Engineer: The target is methylated-DNA--protein-cysteine methyltransferase from Alteromonadales: MNKNEKIQYIARLIPSGKVATYGQVADLAGFPNGARMVGRALAAAPEGSQIPWHRIINSQGKISLPKDSNAYREQMERLRSEGVIITNGKIKMSEYCWHPDSATLILSIPF

The starting nanobody, numbered sequentially along its chain, is: DVQLQASGGGSVQAGGSLRLSCVASQNVSNFLKTGWYRQVPGSQRERVALIMGTIIYYAGSVEGRFTISRDNAKNSIYLQMNNLKPEDSAVYYCRAADRYSYWGQGTQVTVSS

Here is the predicted structure of the unmutated complex.
């Protein structure tokens, strides 16, 4: 797997109704301090790949996209459809942040 | 083609230590999971320690005694084995995996009481 494929694979593991930070996805993919790589890897995803990019937010619990963009609105809609409460562009991370058990996560991958 | 070379096995007394090394023919960061397994004759290979990104798994029987690490600059994975017990005697295999699984040849560890 190249770095984009590793990041994209980790992103697919985020459950519906949960969110992860860019830094958390980078860490799990093996790129400490690689939060910027995550944005590029999501943008490089093949069209129709169904990667749950909307579940990835910044460390402040906010959507990083410009508030006047179509992508911001789409991310908001997808998260809300999954039961995530968003107030003034902010998500309560204590409730919605993904916190997988490390052993369970590693062992759940079929290879 | 990916090749893994494991080394560092040997014979030690109970309570002793060994450090296993595994050198990959390509960058170990190319793999999603890397780690160590062991096998006793007549049994299945069992997981010992695994790395995925920043998270690590240890088998309950080795937790607190073994430490897995990775050095990307040397394309290497290590297993520091402390406080060895006779039941740790096995052939130890390194593994690197993405969509495919690649195995080292193995290195024998023998722990005498």
């Amino acid at each position: 797997m190249n770095k984009n494929e590793k990041i994209q694979y980790i992103a697919r593991l985020i459950p519906s109704g949960k969110v992860a930070t860019y830094g958390q996805v980078a860490d799990l993919a093996g790129f400490p301090n690689g939060a910027r790589m995550v944005g590029r890897a999501l943008a490089a995803a093949p069209e129709g790949s169904q990667i749950p990019w909307h579940r990835i937010i910044n460390s402040q619990g906010k959507i990083s996209l410009p508030k006047d963009s179509n992508a911001y609105r789409e991310q908001m809609e997808r998260l809300r459809s999954e039961g995530v409460i968003i107030t003034n562009g902010k998500i309560k991370m204590s409730e919605y942040c993904w916190h997988p058990d490390s052993a369970t996560l590693i062992l759940s991958i079929p290879f | 083609d990916v090749q893994l070379q494991a080394s560092g096995g040997g014979s030690v007394q109970a309570g002793g230590s060994l450090r296993l090394s595994c050198v990959a023919s390509q960058n170990v960061s190319n793999f999603l999971k890397t780690g160590w397994y062991r096998q006793v004759p007549g049994s299945q290979r069992e997981r010992v320690a695994l790395i995925m990104g920043t998270i690590i798994y240890y088998a309950g029987s080795v937790e607190g005694r073994f430490t897995i690490s990775r050095d990307n600059a040397k394309n290497s994975i290590y297993l520091q084995m402390n406080n060895l017990k006779p039941e740790d005697s096995a052939v130890y295999y390194c593994r690197a995996a993405d969509r495919y699984s690649y195995w080292g040849q193995g290195t024998q560890v023998t722990v005498s009481s």

Analyst: All structures and outcomes here are computed by a structural model, so they are plausible predictions that no measurement has confirmed.

Engineer: What happens with N30I and M52V in the binder?

Analyst: Predicted binding is much weaker, so the starting design remains the running best. There, N30 in CDR1 shares a backbone hydrogen bond with target M1, and M52 in CDR2 nestles among target I10, L105, I106 and I109. The variant has no reliable placement. Valine may be too short for that hydrophobic cluster, but either substitution could be responsible.

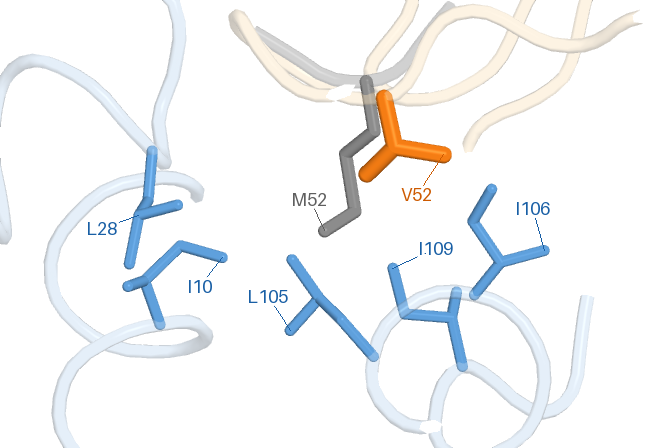
Binder substitution M52V, with the old side chain gray, the new one orange, and target I10, L28, L105, I106 and I109 blue. Only one of the repeated predictions is pictured each time, with dashes for its possible hydrogen bonds; the text follows the consensus of the predictions, so the two can differ.

Engineer: How about M52R, R95Y and A97I?

Analyst: This variant is far less likely to bind, by the model, and its position on the target is uncertain. In the running best, binder A97 rests against target F111, which R95 only grazes. Arginine at 52 would bring a charge into methionine's hydrophobic surroundings, a plausible cost that cannot be separated from the other changes.

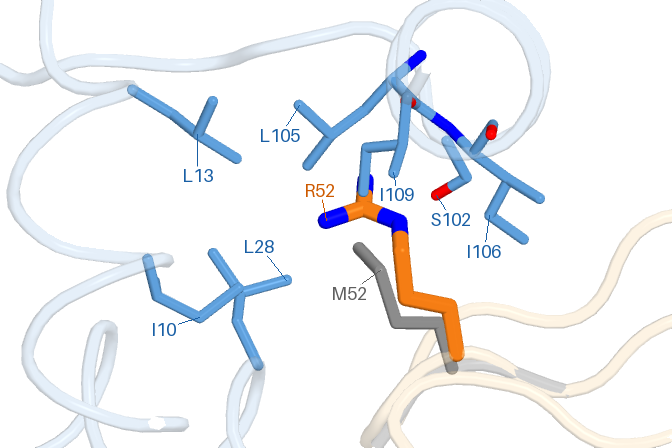
M52R, overlaid on the earlier design's pose, near target I10, L105, I106 and I109.

Engineer: And L32I, Y57A and D98Y together?

Analyst: Predicted binding falls sharply. Beforehand, binder L32 touches target Y9, I109 and F111, Y57 lies against target A103 and L107, and D98 hydrogen bonds to the backbone of target M1. Separate parts of the interface change at once, and without a dependable structure the cause stays open.

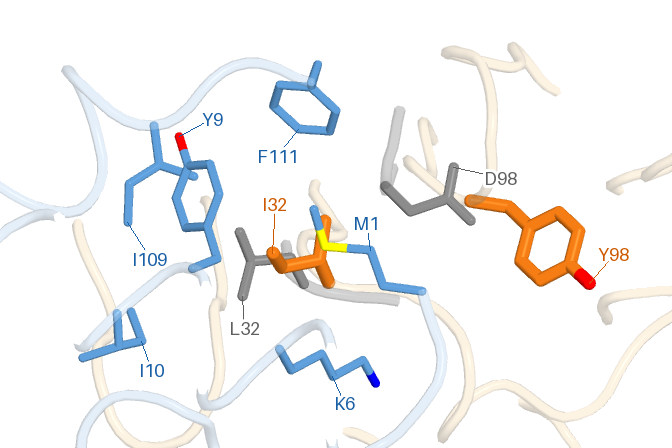
L32I and D98Y with target M1, K6, Y9, I10, I109 and F111.

Engineer: What do L32Q, K33L and L50R do?

Analyst: They make binding much less likely, by the model, which settles on no arrangement. Binder K33 hydrogen bonds to the target backbone at I106, I109 and F111, something a leucine side chain cannot do. Binder L32 and L50, the latter against target I106, also trade hydrophobic groups for polar or charged ones. Any of these could hurt.

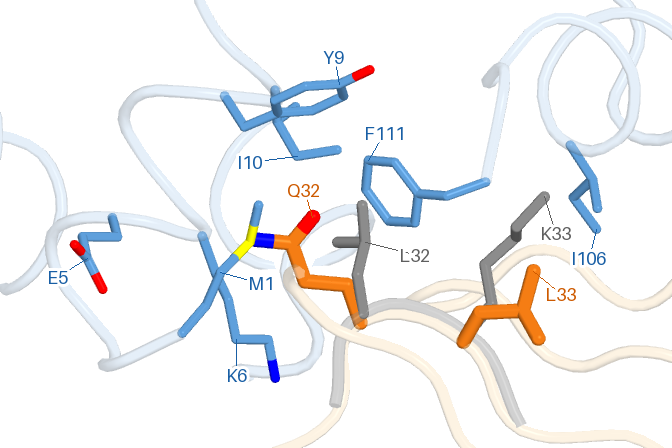
L32Q and K33L, overlaid on the earlier design's pose, near target K6, Y9, I106 and F111.

Engineer: What about G53I alone?

Analyst: Predicted binding is far weaker, and no trustworthy complex emerges. Binder G53 in CDR2 just brushes target D27, L28, A29 and G30, where a helix gives way to a loop. A bulky, branched side chain probably lacks room there.

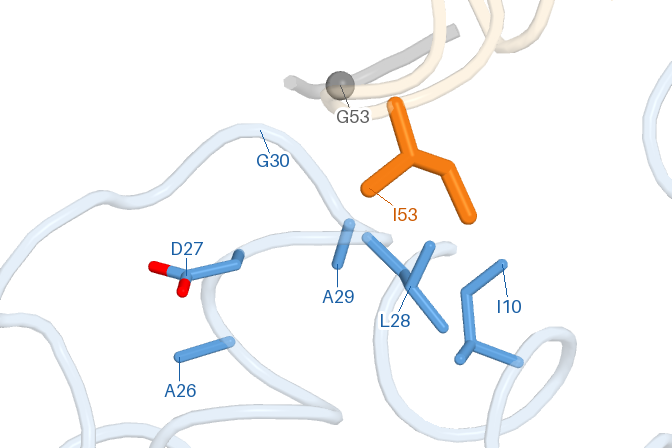
G53I, overlaid on the earlier design's pose, beside target D27, L28, A29 and G30.

Engineer: How does F31W with A97L fare?

Analyst: Predicted binding is much stronger, and this variant becomes the running best. Binder residue 31 only skims target K6 with either ring, while L97 in CDR3 meets target F111, as alanine did. Nearby, binder L32 shifts from target F111 to M1. Binder K33 now leans on target I106 and F111 instead of I109, and loses its hydrogen bond to F111. Leucine may cover the F111 ring more fully, though neither substitution is tested alone.

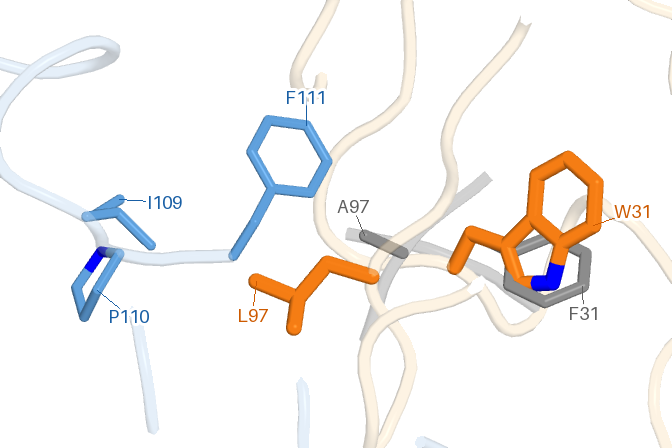
A97L and F31W with target I109, P110 and F111.

Engineer: What does G53A do on that background?

Analyst: The model finds binding more likely, so alanine is carried forward. Like glycine, it makes only glancing contact with target D27, L28 and G30. Binder K33 regains its packing against target I109, while binder T54, I55 and Y57 lose theirs against target D27, L28 and A103, respectively. Those contacts don't explain the gain. A methyl group may steady the loop while fitting where isoleucine cannot.

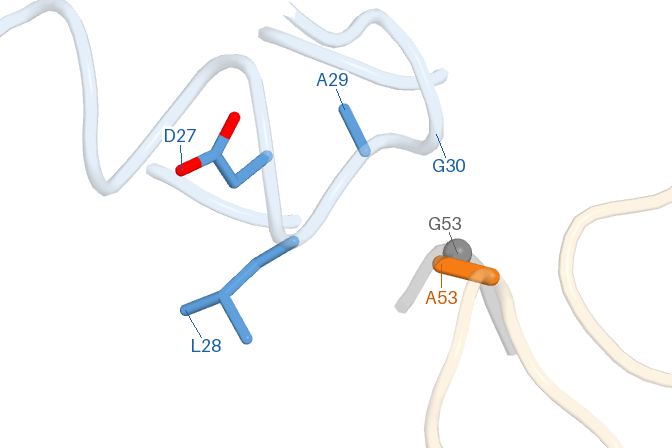
G53A beside target D27, L28, A29 and G30.

Engineer: And M52V paired with I55N?

Analyst: Predicted binding is weaker than for the running best. Binder V52 keeps target I106 and I109 but no longer reaches L105. Binder N55 retains isoleucine's contacts with target S102 and I106 and adds a hydrogen bond to S102, while binder Y57 picks up target A103 and I106. The additions apparently fail to repay the lost hydrophobic surface, although the blame cannot be divided.

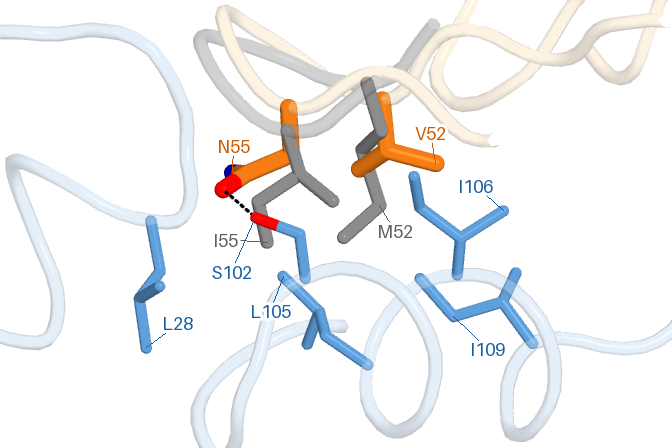
I55N and M52V with target L28, S102, L105, I106 and I109.

Engineer: What comes of L32I and R95K?

Analyst: The variant is less likely to bind, by the model. Binder I32 adds target K6 and I109 to leucine's M1 and Y9, and K95 stays against target F111 while gaining a hydrogen bond to its backbone. However, binder M52 loses target L105, binder S101 loses target F111, and the contacts around target M1 rearrange. The local gains may come at the expense of the fit elsewhere.

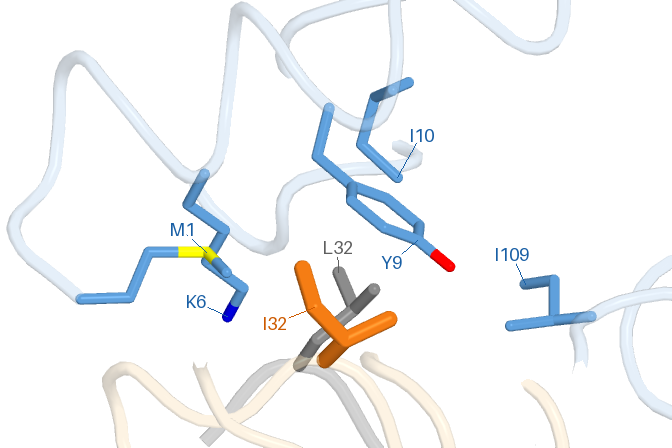
L32I among target M1, K6, Y9, I10 and I109.

Engineer: How about L50I by itself?

Analyst: Predicted binding weakens greatly. Either side chain at this CDR2 position touches target I106 and F111, and the only loss is binder K33's packing against target I106. That hardly accounts for so large a drop. Isoleucine branches closer to the backbone, which might disturb its neighbours.

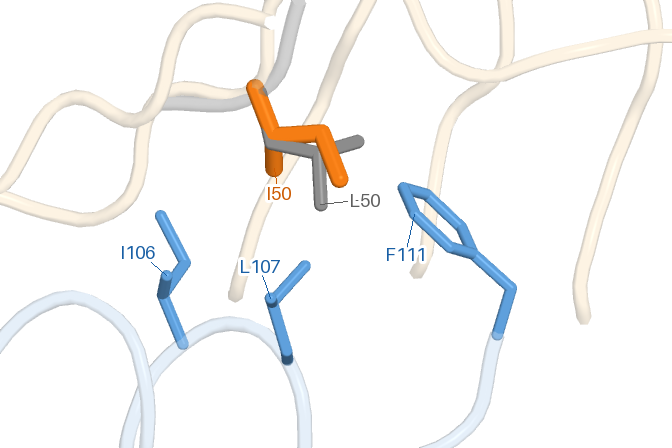
L50I next to target I106, L107 and F111.

Engineer: What is the effect of L32F?

Analyst: Binding becomes far less likely, by the model. The ring keeps leucine's contacts with target M1 and Y9 and also reaches K6, I10 and I109, but binder K33 no longer rests against target I109. Phenylalanine may wedge into space that the lysine needs, so touching more residues need not mean a better fit.

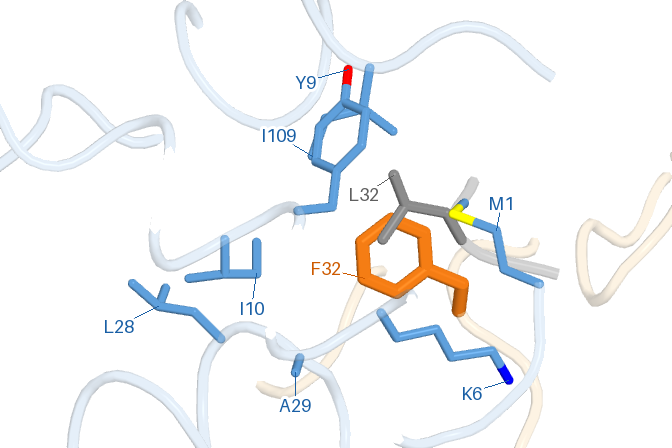
L32F among target M1, K6, Y9, I10 and I109.

Engineer: And D98W with S101W?

Analyst: Predicted binding is much weaker, with no convincing placement for the nanobody. In the running best, these CDR3 residues meet opposite ends of the target chain: D98 hydrogen bonds to the backbone of target M1, and S101 sits against target F111. Either tryptophan could be too large for its site.

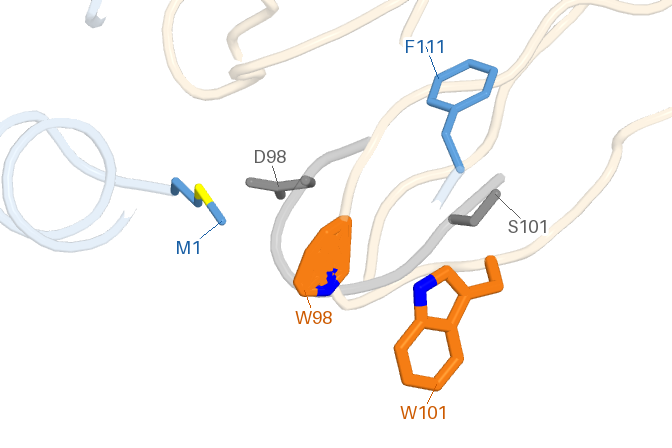
D98W and S101W with target M1 and F111.

Engineer: What does A96F give?

Analyst: A large fall in predicted binding. Binder A96 scarcely reaches target F111, and the variant cannot be placed with confidence, so contacts offer little explanation. The ring may crowd CDR3, displacing the neighbours that hold target F111.

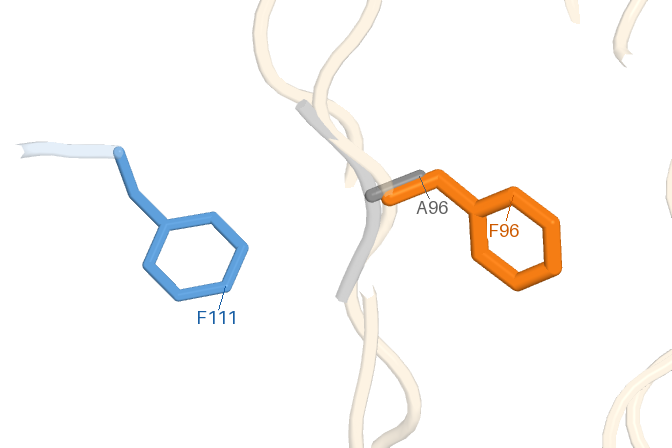
A96F, overlaid on the earlier design's pose, near target F111.

Engineer: How do L50I, T54S and D98S do together?

Analyst: Predicted binding is weaker, and the running best stands. Binder residue 50 still touches target I106 and F111, residue 54 still has no lasting target contact, and S98 preserves aspartate's hydrogen bond to the backbone of target M1. These contacts leave the drop unexplained, but L50I is the likely cause, given its larger cost alone.

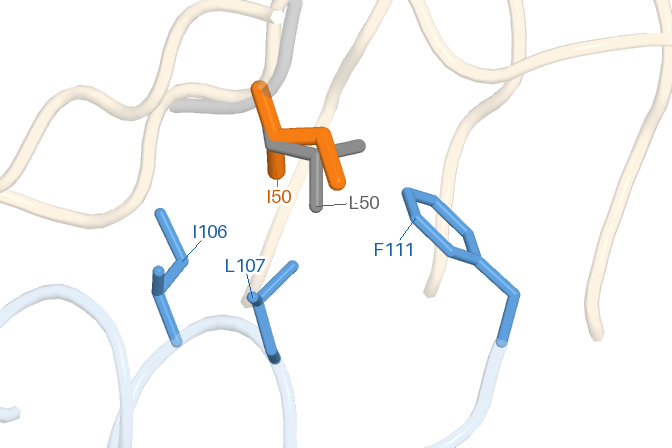
L50I with target I106, L107 and F111.

Engineer: What about D98T?

Analyst: By the model, it is less likely to bind. Aspartate's hydrogen bond to the backbone of target M1 disappears, leaving threonine in only faint contact. Since serine can keep that bond, threonine's extra methyl group may prevent its hydroxyl from lining up.

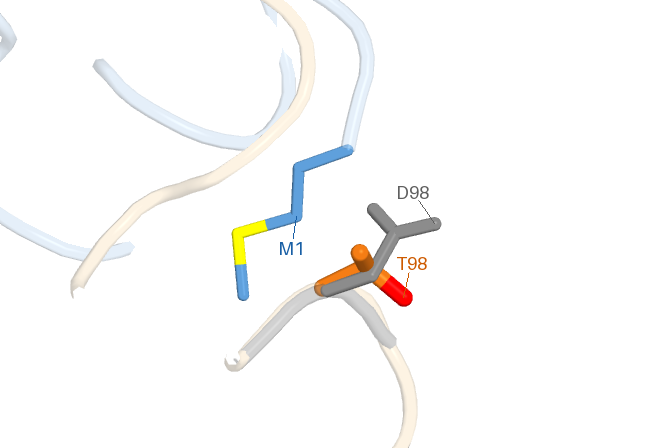
D98T beside target M1.

Engineer: What happens with W31F, T54S and D98S?

Analyst: Predicted binding is stronger, and all three enter the running best. The contacts don't show why: binder residue 31 has a backbone hydrogen bond to target K6 before and after, residue 54 has no stable partner, and residue 98 keeps its bond to the backbone of target M1. No single substitution earns the credit, but restoring F31 shows that tryptophan is dispensable here, hinting that A97L mattered more in the earlier pair.

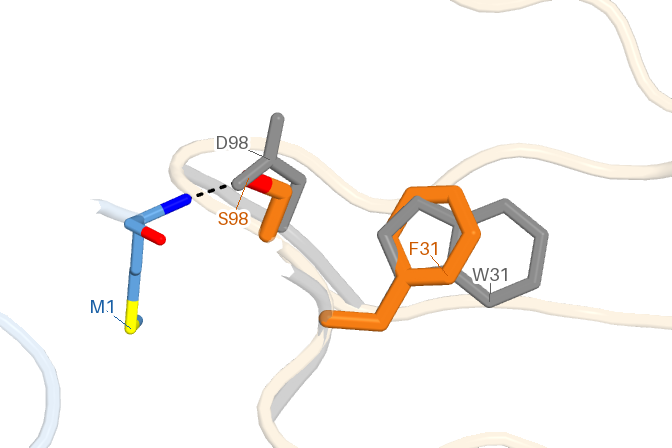
D98S and W31F with target M1.

Engineer: And R99Y?

Analyst: The model makes this variant less likely to bind. Binder R99 in CDR3 forms a salt bridge with target E5. Tyrosine instead hydrogen bonds to that glutamate and lies against both it and target M1. These neutral contacts seem a poor exchange for the pairing of opposite charges.

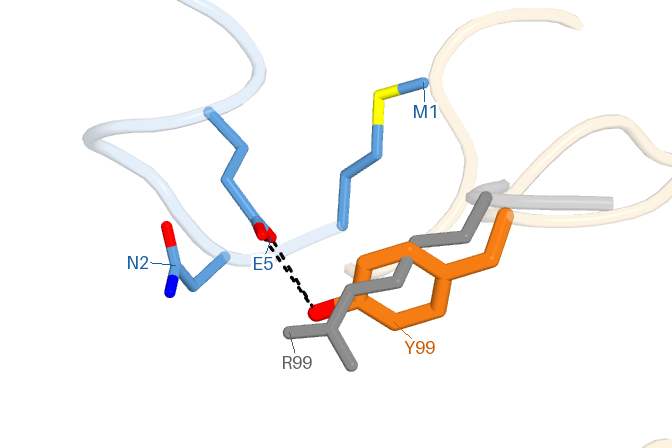
R99Y near target M1, N2 and E5.

Engineer: How does M52W with A53T turn out?

Analyst: Predicted binding is far weaker, and the bound arrangement is unresolved. In the running best, flexible M52 fits against target L105, I106 and I109, while A53 lightly meets target D27, L28 and G30. Both replacements add bulk, so crowding at either site is plausible.

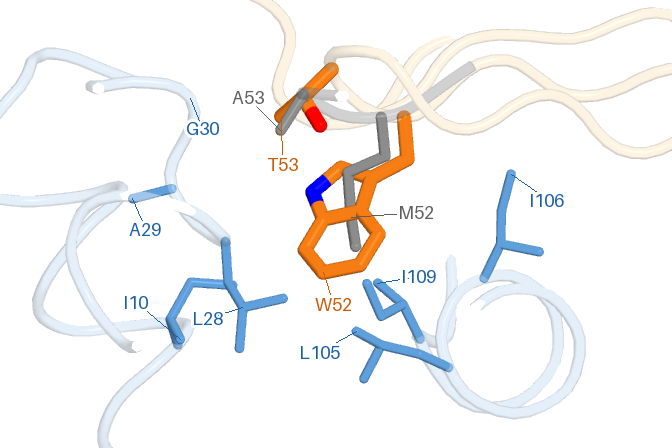
M52W and A53T with target I10, L28, G30, L105, I106 and I109.

Engineer: Which design is best overall?

Analyst: The one carrying G53A, T54S, A97L and D98S relative to the start. Its predicted binding is much stronger than the starting design's, and its interface is modelled with confidence. Its sequence is: DVQLQASGGGSVQAGGSLRLSCVASQNVSNFLKTGWYRQVPGSQRERVALIMASIIYYAGSVEGRFTISRDNAKNSIYLQMNNLKPEDSAVYYCRALSRYSYWGQGTQVTVSS

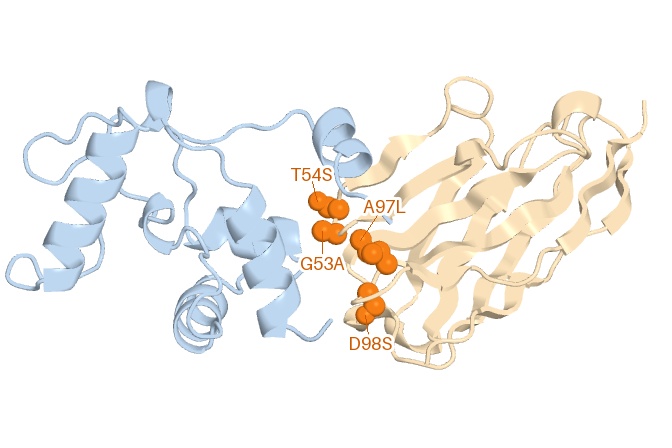
The whole final complex, with the target pale blue, the binder pale orange, and side chains that differ from the start as orange spheres.

Engineer: What does this target want from a binder?

Analyst: The predictions favor a closely fitted, largely hydrophobic surface around the target's C-terminal helix and tail. Binder L50, M52 and I55 gather around target I106, binder R47 and Y57 cover target L107, and binder Y37, L50, R95, L97 and S101 surround target F111. Lysine at binder position 33 adds hydrogen bonds to the target backbone at I106 and I109.

At the target's N-terminal end, they favor leucine at binder position 32 against target M1, K6 and Y9, serine or aspartate at 98 to bond with the backbone of target M1, and arginine at 99 opposite target E5. The backbone of binder residues 29 to 31 supplies further hydrogen bonds to target M1 and K6.

They also favor keeping binder positions 53 and 96 small, with alanine at both, and avoiding isoleucine at 50, phenylalanine at 32, threonine at 98 and tyrosine at 99. Shorter, charged or bulkier replacements for binder M52 look unfavorable too, though that evidence comes only from combined substitutions.